Side-chain swaps in a nanobody against a bacterial helical protein

A methionine lies amid the helices of this binding site, with leucines beside it and acidic residues on either flank. It belongs to the target, a bacterial tetrapyrrole biosynthesis glutamyl-tRNA reductase dimerisation domain-containing protein. Every structure and effect described here comes from a computed model of the interface, not from measurement.

Target sequence, possibly a single domain: MSKLFFDQLLVLDEVEGEIKKIAKTREEKEELWGLVDEMVHHRVLGCVLDKLPRENHEEFLERFHAAPQDESLLDYLKEKIGDNIDELIRQEIGDLAFELLEDIRAEKK

Starting nanobody: EVQLVESGGGVVQPGRSLRLSCAASGFWFRFSRMHWVRQAPGKGLEWIGNIRYKGRTEYNPSLKSLVTISRDDSTNTLYLQMNSLRAEDTAIYYCARGRLYYYYDGYFTYSLDYWGKGTLVTVSS

Predicted starting complex, target first:
Amino acid sequence: MSKLFFDQLLVLDEVEGEIKKIAKTREEKEELWGLVDEMVHHRVLGCVLDKLPRENHEEFLERFHAAPQDESLLDYLKEKIGDNIDELIRQEIGDLAFELLEDIRAEKK
Amino acid sequence: EVQLVESGGGVVQPGRSLRLSCAASGFWFRFSRMHWVRQAPGKGLEWIGNIRYKGRTEYNPSLKSLVTISRDDSTNTLYLQMNSLRAEDTAIYYCARGRLYYYYDGYFTYSLDYWGKGTLVTVSS
Repeated sequence: MSKLFFDQLLVLDEVEGEIKKIAKTREEKEELWGLVDEMVHHRVLGCVLDKLPRENHEEFLERFHAAPQDESLLDYLKEKIGDNIDELIRQEIGDLAFELLEDIRAEKK
Repeated sequence: EVQLVESGGGVVQPGRSLRLSCAASGFWFRFSRMHWVRQAPGKGLEWIGNIRYKGRTEYNPSLKSLVTISRDDSTNTLYLQMNSLRAEDTAIYYCARGRLYYYYDGYFTYSLDYWGKGTLVTVSS
């Protein structure tokens, strides 16, 4: 999983465990984990941009692209959206993890 | 290893509908974002749309009313339904797999890393 400004909010250990059970090779495991990482990026950025006022989108995206691991981005988001953005991100990741667990467990290969 | 095989192309009359298929193997199809792209004779590539995990779709705005992308994750098959076909829809149609790529200093891009051989659709009377 790539290092991002919201990493402290992620709870994906169970997903990782299920991937290890169904992936037969290192390459399969790395591929599926990369796809999870891609989905996390999309869900979190979607959640953030949906709540962030339009006038702040350009600055946020510039800062994110320059230093995606910079934890001060959370402080910026709290200032512009509100202190509950942490919980919204946690909820979004939790919903994704639930969906992934169901589908990974059902995947027969 | 990764394989994408399109089928269902052929000659079809204007105004008719056609469904194309793409058989996928060698990767986690259910979790992958999949795309349709076409290339008309003598022209560049035109993106048609994509479908993500859980079936969410995006379409080229100019084609949105004419096409529907779907997936069957139990058979690893991607579909393109095309309606009200016109002569300008004559093209080679490709399915492709999308992936997010990370670069130095945190830059990243999204690209189509594997493509099928394509299937030809000819709209002709």

Numbering runs sequentially along each chain and follows no antibody scheme. In the starting model, the binder's CDR1 loop sets Trp28 and Phe31 against the target's helices, CDR2 reaches target Met39, Glu99 and Asp103, and CDR3 extends from target Glu31 to His65. All swaps are in the binder. Each variant is built on and compared with the running best, initially this starting design.

What does Leu100Thr in CDR3 do?

Prediction: It is expected to hurt badly. Leucine rests against target Glu38, and threonine keeps that contact while adding a hydrogen bond. However, the binder shifts, and its Trp28 loses hydrogen bonds to target Glu28 and Glu31. Those losses may outweigh the new bond and the salt bridges gained elsewhere.

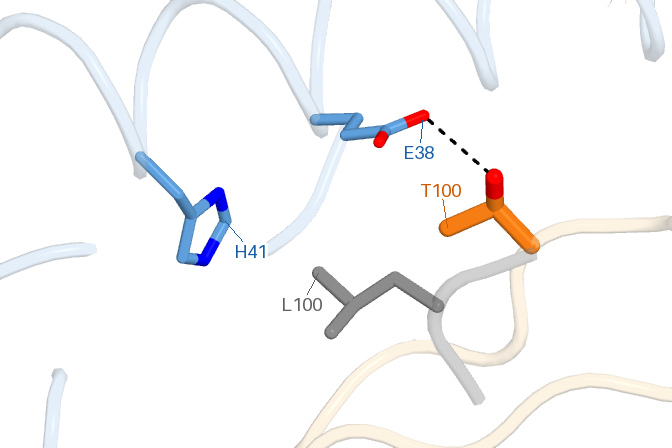
Leu100Thr beside target Glu38 and His41, with the old side chain gray, the new one orange and target residues blue. Dashes in these pictures mark polar contacts in a single prediction; the text goes by what most predictions agree on, which may be fewer bonds.

How does Tyr53Ser in CDR2 fare?

Prediction: Computed binding goes down sharply. Tyrosine lies against target Met39 and Leu100 and hydrogen-bonds to Asp103 and the backbone of Glu99. The variant cannot be placed reliably, but serine is probably too short to serve either the hydrophobic patch or its polar rim.

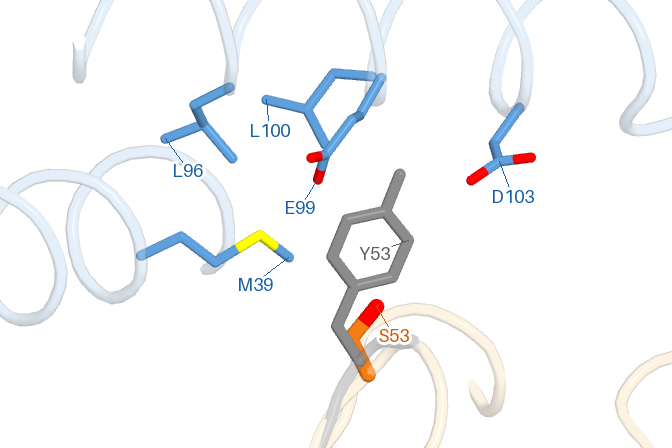
Tyr53Ser laid onto the earlier pose, near target Met39, Glu99, Leu100 and Asp103.

What follows from Trp28Leu/Phe108Leu, in CDR1 and CDR3?

Prediction: The pair is predicted to be very damaging. Trp28 spreads across target Ile22, Leu32, Leu35 and their neighbours and hydrogen-bonds to the Glu28 backbone, while binder Phe108 meets target Phe64 and His65. Leucine offers less surface and no side-chain donor. The model gives no dependable arrangement, and the blame cannot be divided between the swaps.

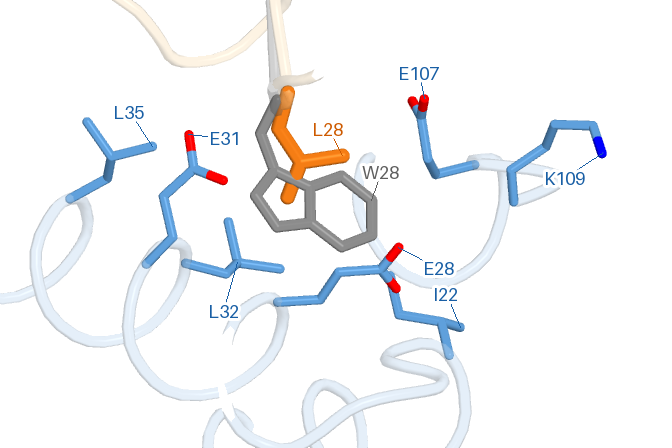
Trp28Leu superimposed on the earlier pose, among target Ile22, Glu28, Glu31 and Leu32.

What is the effect of Lys54His in CDR2?

Prediction: This is a far poorer predicted binder. Lysine runs along target Glu99 and forms a salt bridge with Asp103. Histidine is shorter and mostly uncharged at neutral pH, so it plausibly suits this acidic patch less well, although its own contacts are uncertain.

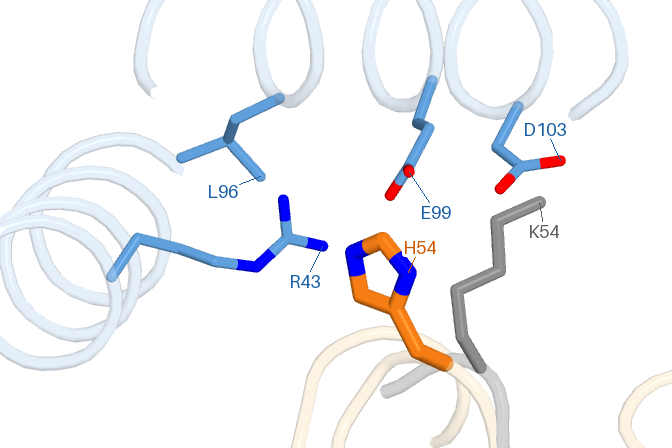
Lys54His laid onto the earlier pose, with target Arg43, Leu96, Glu99 and Asp103.

What happens with Phe31Ile in CDR1?

Prediction: The variant is expected to be a much weaker binder. Phenylalanine sits among target Leu32, Leu35, Met39, Leu100 and Ile104. No trustworthy pose emerges with isoleucine, which suggests that this patch needs the reach and flat shape of a ring as well as hydrophobicity.

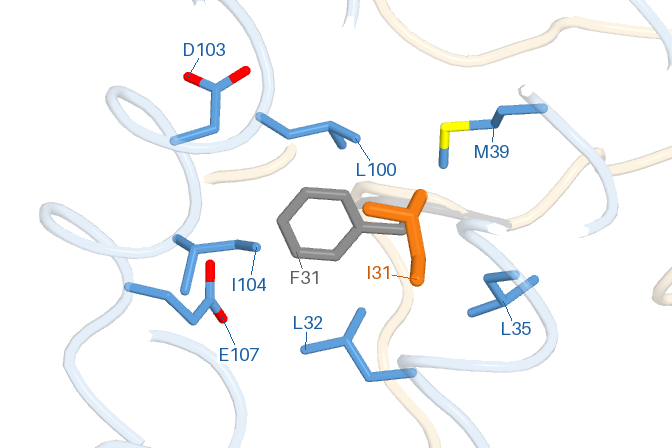
Phe31Ile superimposed on the earlier pose, among target Leu32, Leu35, Met39, Leu100 and Ile104.

How does Arg99Lys in CDR3 compare?

Prediction: Computed binding goes up, and this becomes the running best. Arginine forms a salt bridge with target Glu31 and touches Leu35, whereas lysine only grazes Glu38. As the binder repositions, its Leu100 backbone gains a hydrogen bond to target Glu38 and its Tyr102 loses one to target Asp37. The benefit may lie in the new seating, since lysine's own contacts do not explain it.

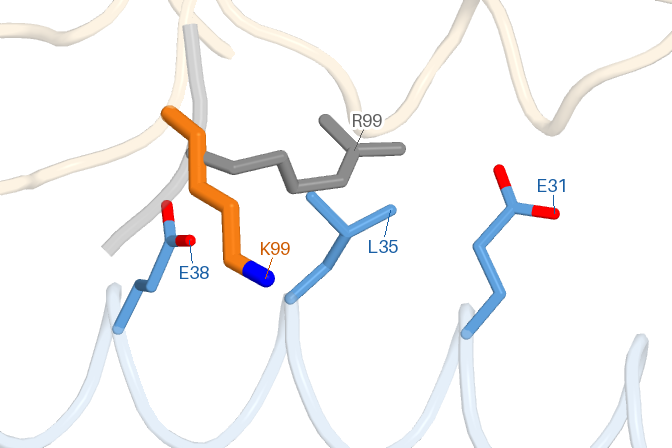
Arg99Lys with target Glu31, Leu35 and Glu38.

What does Tyr53Arg/Tyr104Ala, in CDR2 and CDR3, bring?

Prediction: These swaps are expected to hurt greatly. Arg53 makes salt bridges with target Glu99 and Asp103, but gives up tyrosine's contact with target Leu100 and brings a positive charge near target Arg43. Binder position 104 only brushes the target before and after, while binder Trp28 loses its hydrogen bond to target Glu31. Poorer packing and repulsion may contribute, though neither swap is isolated.

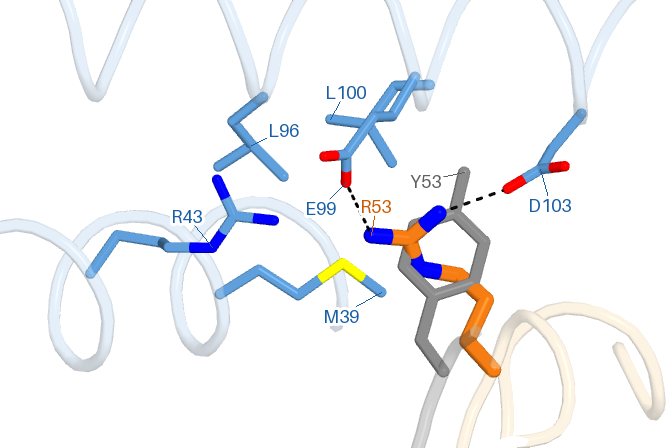
Tyr53Arg near target Met39, Arg43, Glu99, Leu100 and Asp103.

What about Trp28Tyr/Lys99Arg?

Prediction: Computed binding goes down steeply. Tyr28 loses tryptophan's contacts with target Ile22 and Ala23 and its hydrogen bond to the Glu28 backbone. Arg99 regains target Glu31, but the pose moves, breaking binder Arg97's salt bridge there and the backbone bond to target Glu38. Because Lys99Arg undoes an earlier gain, the smaller ring cannot take all the blame.

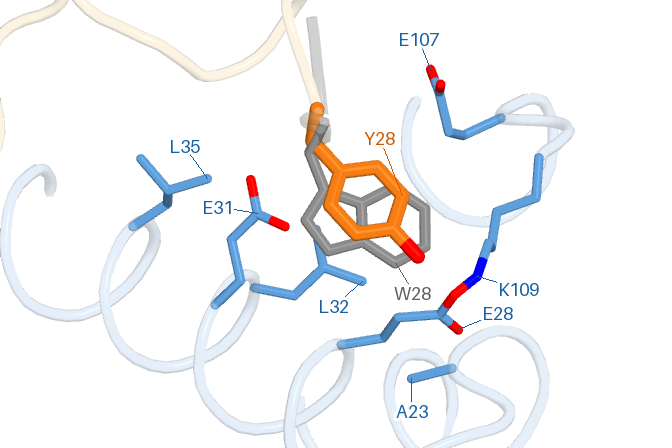
Trp28Tyr beside target Ala23, Glu28, Glu31 and Leu32.

How does Trp28Val/Tyr53Arg turn out?

Prediction: It is a much poorer predicted binder, with no well-defined position on the target. The swaps remove the rings that cover target Ile22 and Leu32 on one side and Met39 and Leu100 on the other. A small valine and a charged arginine probably cannot replace that packing.

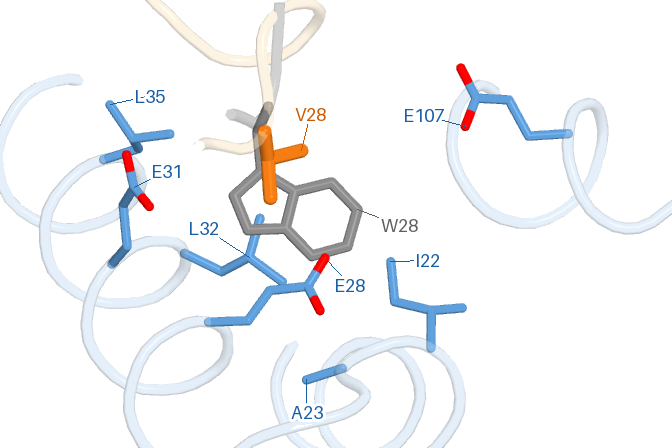
Trp28Val with target Ile22, Ala23, Glu28 and Leu32.

What results from Arg33Thr/Lys99Arg, in CDR1 and CDR3?

Prediction: The combination is predicted to be advantageous, and both swaps are carried forward. In the running best, Arg33 only skims target His42, and threonine makes no lasting contact. Arg99 now forms a salt bridge with target Glu38, Arg33's partner in the starting design. Binder Leu100 also gains target His41, and binder Phe108 gains target Leu45. Removing one arginine may make room for the other, which would explain why the value of Arg99 appears to depend on context.

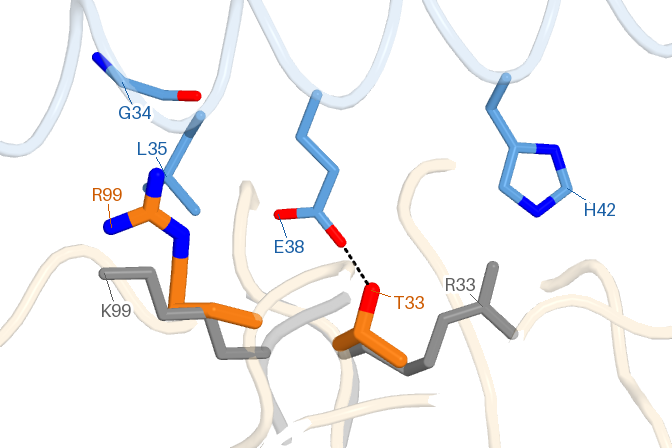
Arg33Thr and Lys99Arg with target Gly34, Leu35, Glu38 and His42.

What does Lys54Arg/Tyr103Asp, in CDR2 and CDR3, do?

Prediction: It is predicted to be tolerated, without enough change to replace the running best. Arg54 keeps the salt bridge to target Asp103 and adds another to Glu102. The binder's new aspartate leaves the interface, where tyrosine had touched target Leu45, Leu49 and Leu61 and bonded through its backbone to His65. A gain and a loss may cancel, or both may matter little.

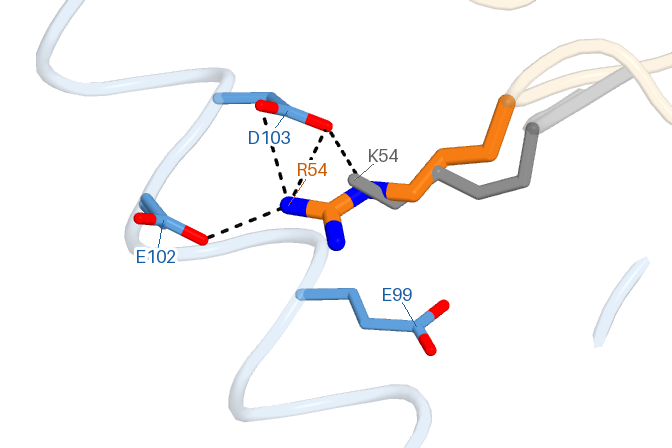
Lys54Arg facing target Glu99, Glu102 and Asp103.

And what of Lys54Arg/Leu100Gly?

Prediction: Computed binding stays about level, and neither swap is kept. Arg54 again reaches target Glu102. Glycine sheds leucine's packing against target Glu38 and His41 but retains the backbone hydrogen bond to Glu38, while binder Tyr101 picks up the His41 contact. In this pose, the main chain at binder position 100 may matter more than the side chain.

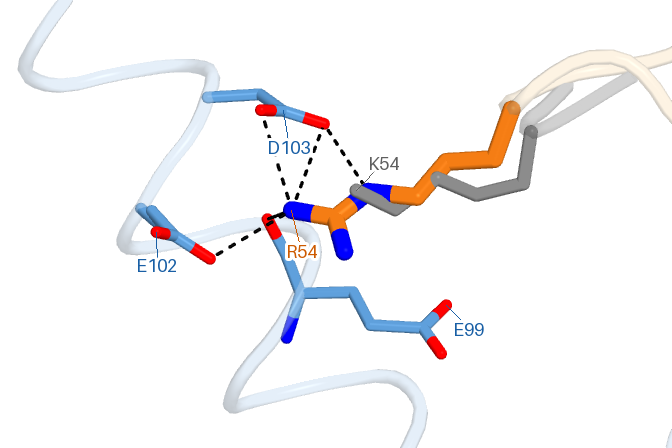
Lys54Arg alongside target Glu99, Glu102 and Asp103.

How does Phe31Met/Tyr103Phe fare?

Prediction: The variant is expected to be a weaker binder. Met31 touches target Leu35 and Met39 but lacks the ring's contacts with target Leu32, Leu100 and Ile104. Nearby, binder Trp28 loses its hydrogen bonds. Phe103 preserves tyrosine's contacts and adds target Phe64, so the CDR1 swap is the likelier cause, though it is not tested alone.

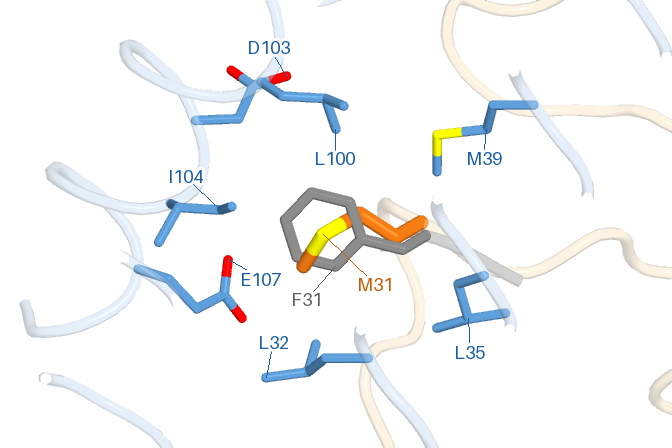
Phe31Met among target Leu32, Leu35, Met39, Leu100 and Ile104.

What is the effect of Trp28Tyr/Lys54Glu?

Prediction: Together they are predicted to be severely damaging. Tyr28 again misses target Ile22 and the Glu28 backbone bond. Glu54 holds no stable contact where lysine paired with target Asp103, as would be expected of an acid facing acids. Binder Arg30 also loses its salt bridge to target Glu107, and binder Tyr53 its bond to target Glu99. Either swap could contribute.

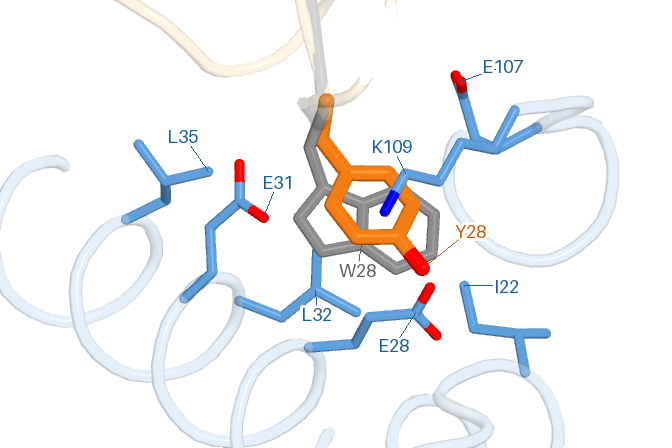
Trp28Tyr near target Ile22, Glu28, Glu31, Leu32 and Glu107.

What happens with Leu100Gly/Tyr103Thr, both in CDR3?

Prediction: The pair is expected to help and becomes the running best. Both positions give up side-chain packing but keep their backbone hydrogen bonds, to target Glu38 and His65 respectively. Binder Tyr102 now settles against target His42 and Leu45 and bonds to the His42 backbone, while binder Phe108 leaves that leucine. Smaller neighbours may let Tyr102 take over part of the surface Tyr103 covered, but the credit belongs to the pair.

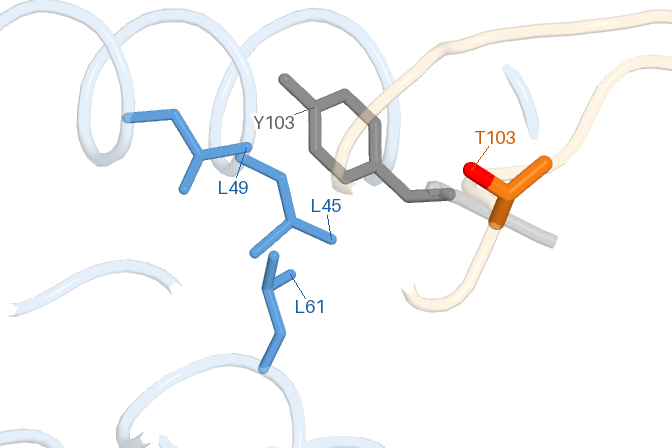
Tyr103Thr beside target Leu45, Leu49 and Leu61.

What follows from Arg30Asn/Gly100Pro, in CDR1 and CDR3?

Prediction: Computed binding goes down. Asn30 replaces the salt bridge to target Glu107 with a hydrogen bond and no longer touches target Asp103. Proline rests on target Glu38 but has no amide hydrogen to donate, and the backbone bond disappears. Binder Trp28 loses its hydrogen bonds too. New bonds, including one from binder Thr33 to target Glu38, apparently fail to compensate.

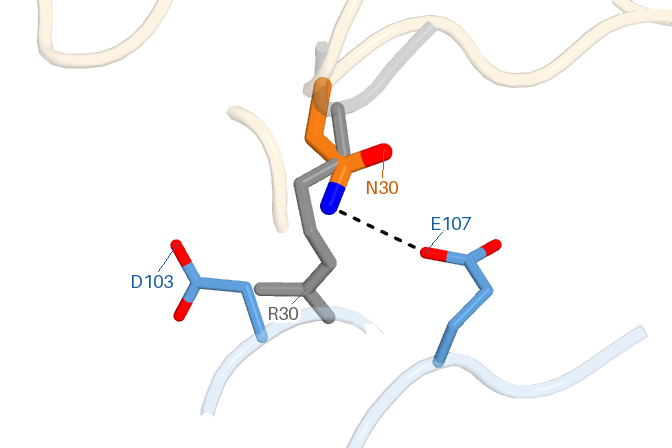
Arg30Asn with target Asp103 and Glu107.

The overall best design carries Arg33Thr/Leu100Gly/Tyr103Thr, with position 99 back at arginine. It is a far better predicted binder than the start, and its interface is modelled with confidence.

Final sequence: EVQLVESGGGVVQPGRSLRLSCAASGFWFRFSTMHWVRQAPGKGLEWIGNIRYKGRTEYNPSLKSLVTISRDDSTNTLYLQMNSLRAEDTAIYYCARGRGYYTYDGYFTYSLDYWGKGTLVTVSS

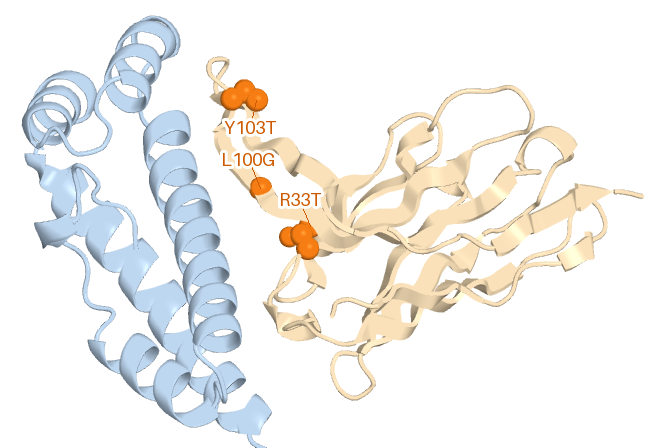
The whole final complex, with the target pale blue, the binder pale orange and side chains that differ from the start as orange spheres.

The predictions favor an aromatic core in CDR1 and CDR2: Trp28 against target Ile22 and Leu32, Phe31 in the hydrophobic patch around target Met39, and Tyr53 linking that patch to its acidic rim. Every variant that replaces one of these rings is a poorer predicted binder, although Trp28 is only ever changed alongside another position. Around the core they favor long, positive side chains, with lysine or arginine at 54 facing target Asp103. The best model also retains binder Arg30 and Arg97, paired with target Glu107 and Glu31.

In CDR3, the predictions favor backbone hydrogen bonds to target Glu38 and His65, with the small binder residues Gly100 and Thr103 flanking a Tyr102 that lies on target His42, Leu45 and Leu49. Binder Arg99 does best in company with Thr33. They argue against smaller side chains in the aromatic core, histidine or an acid at 54, and threonine or proline at binder position 100 in the settings tried. An added polar contact is a poor predicted trade when the core loses packing or hydrogen bonds in return.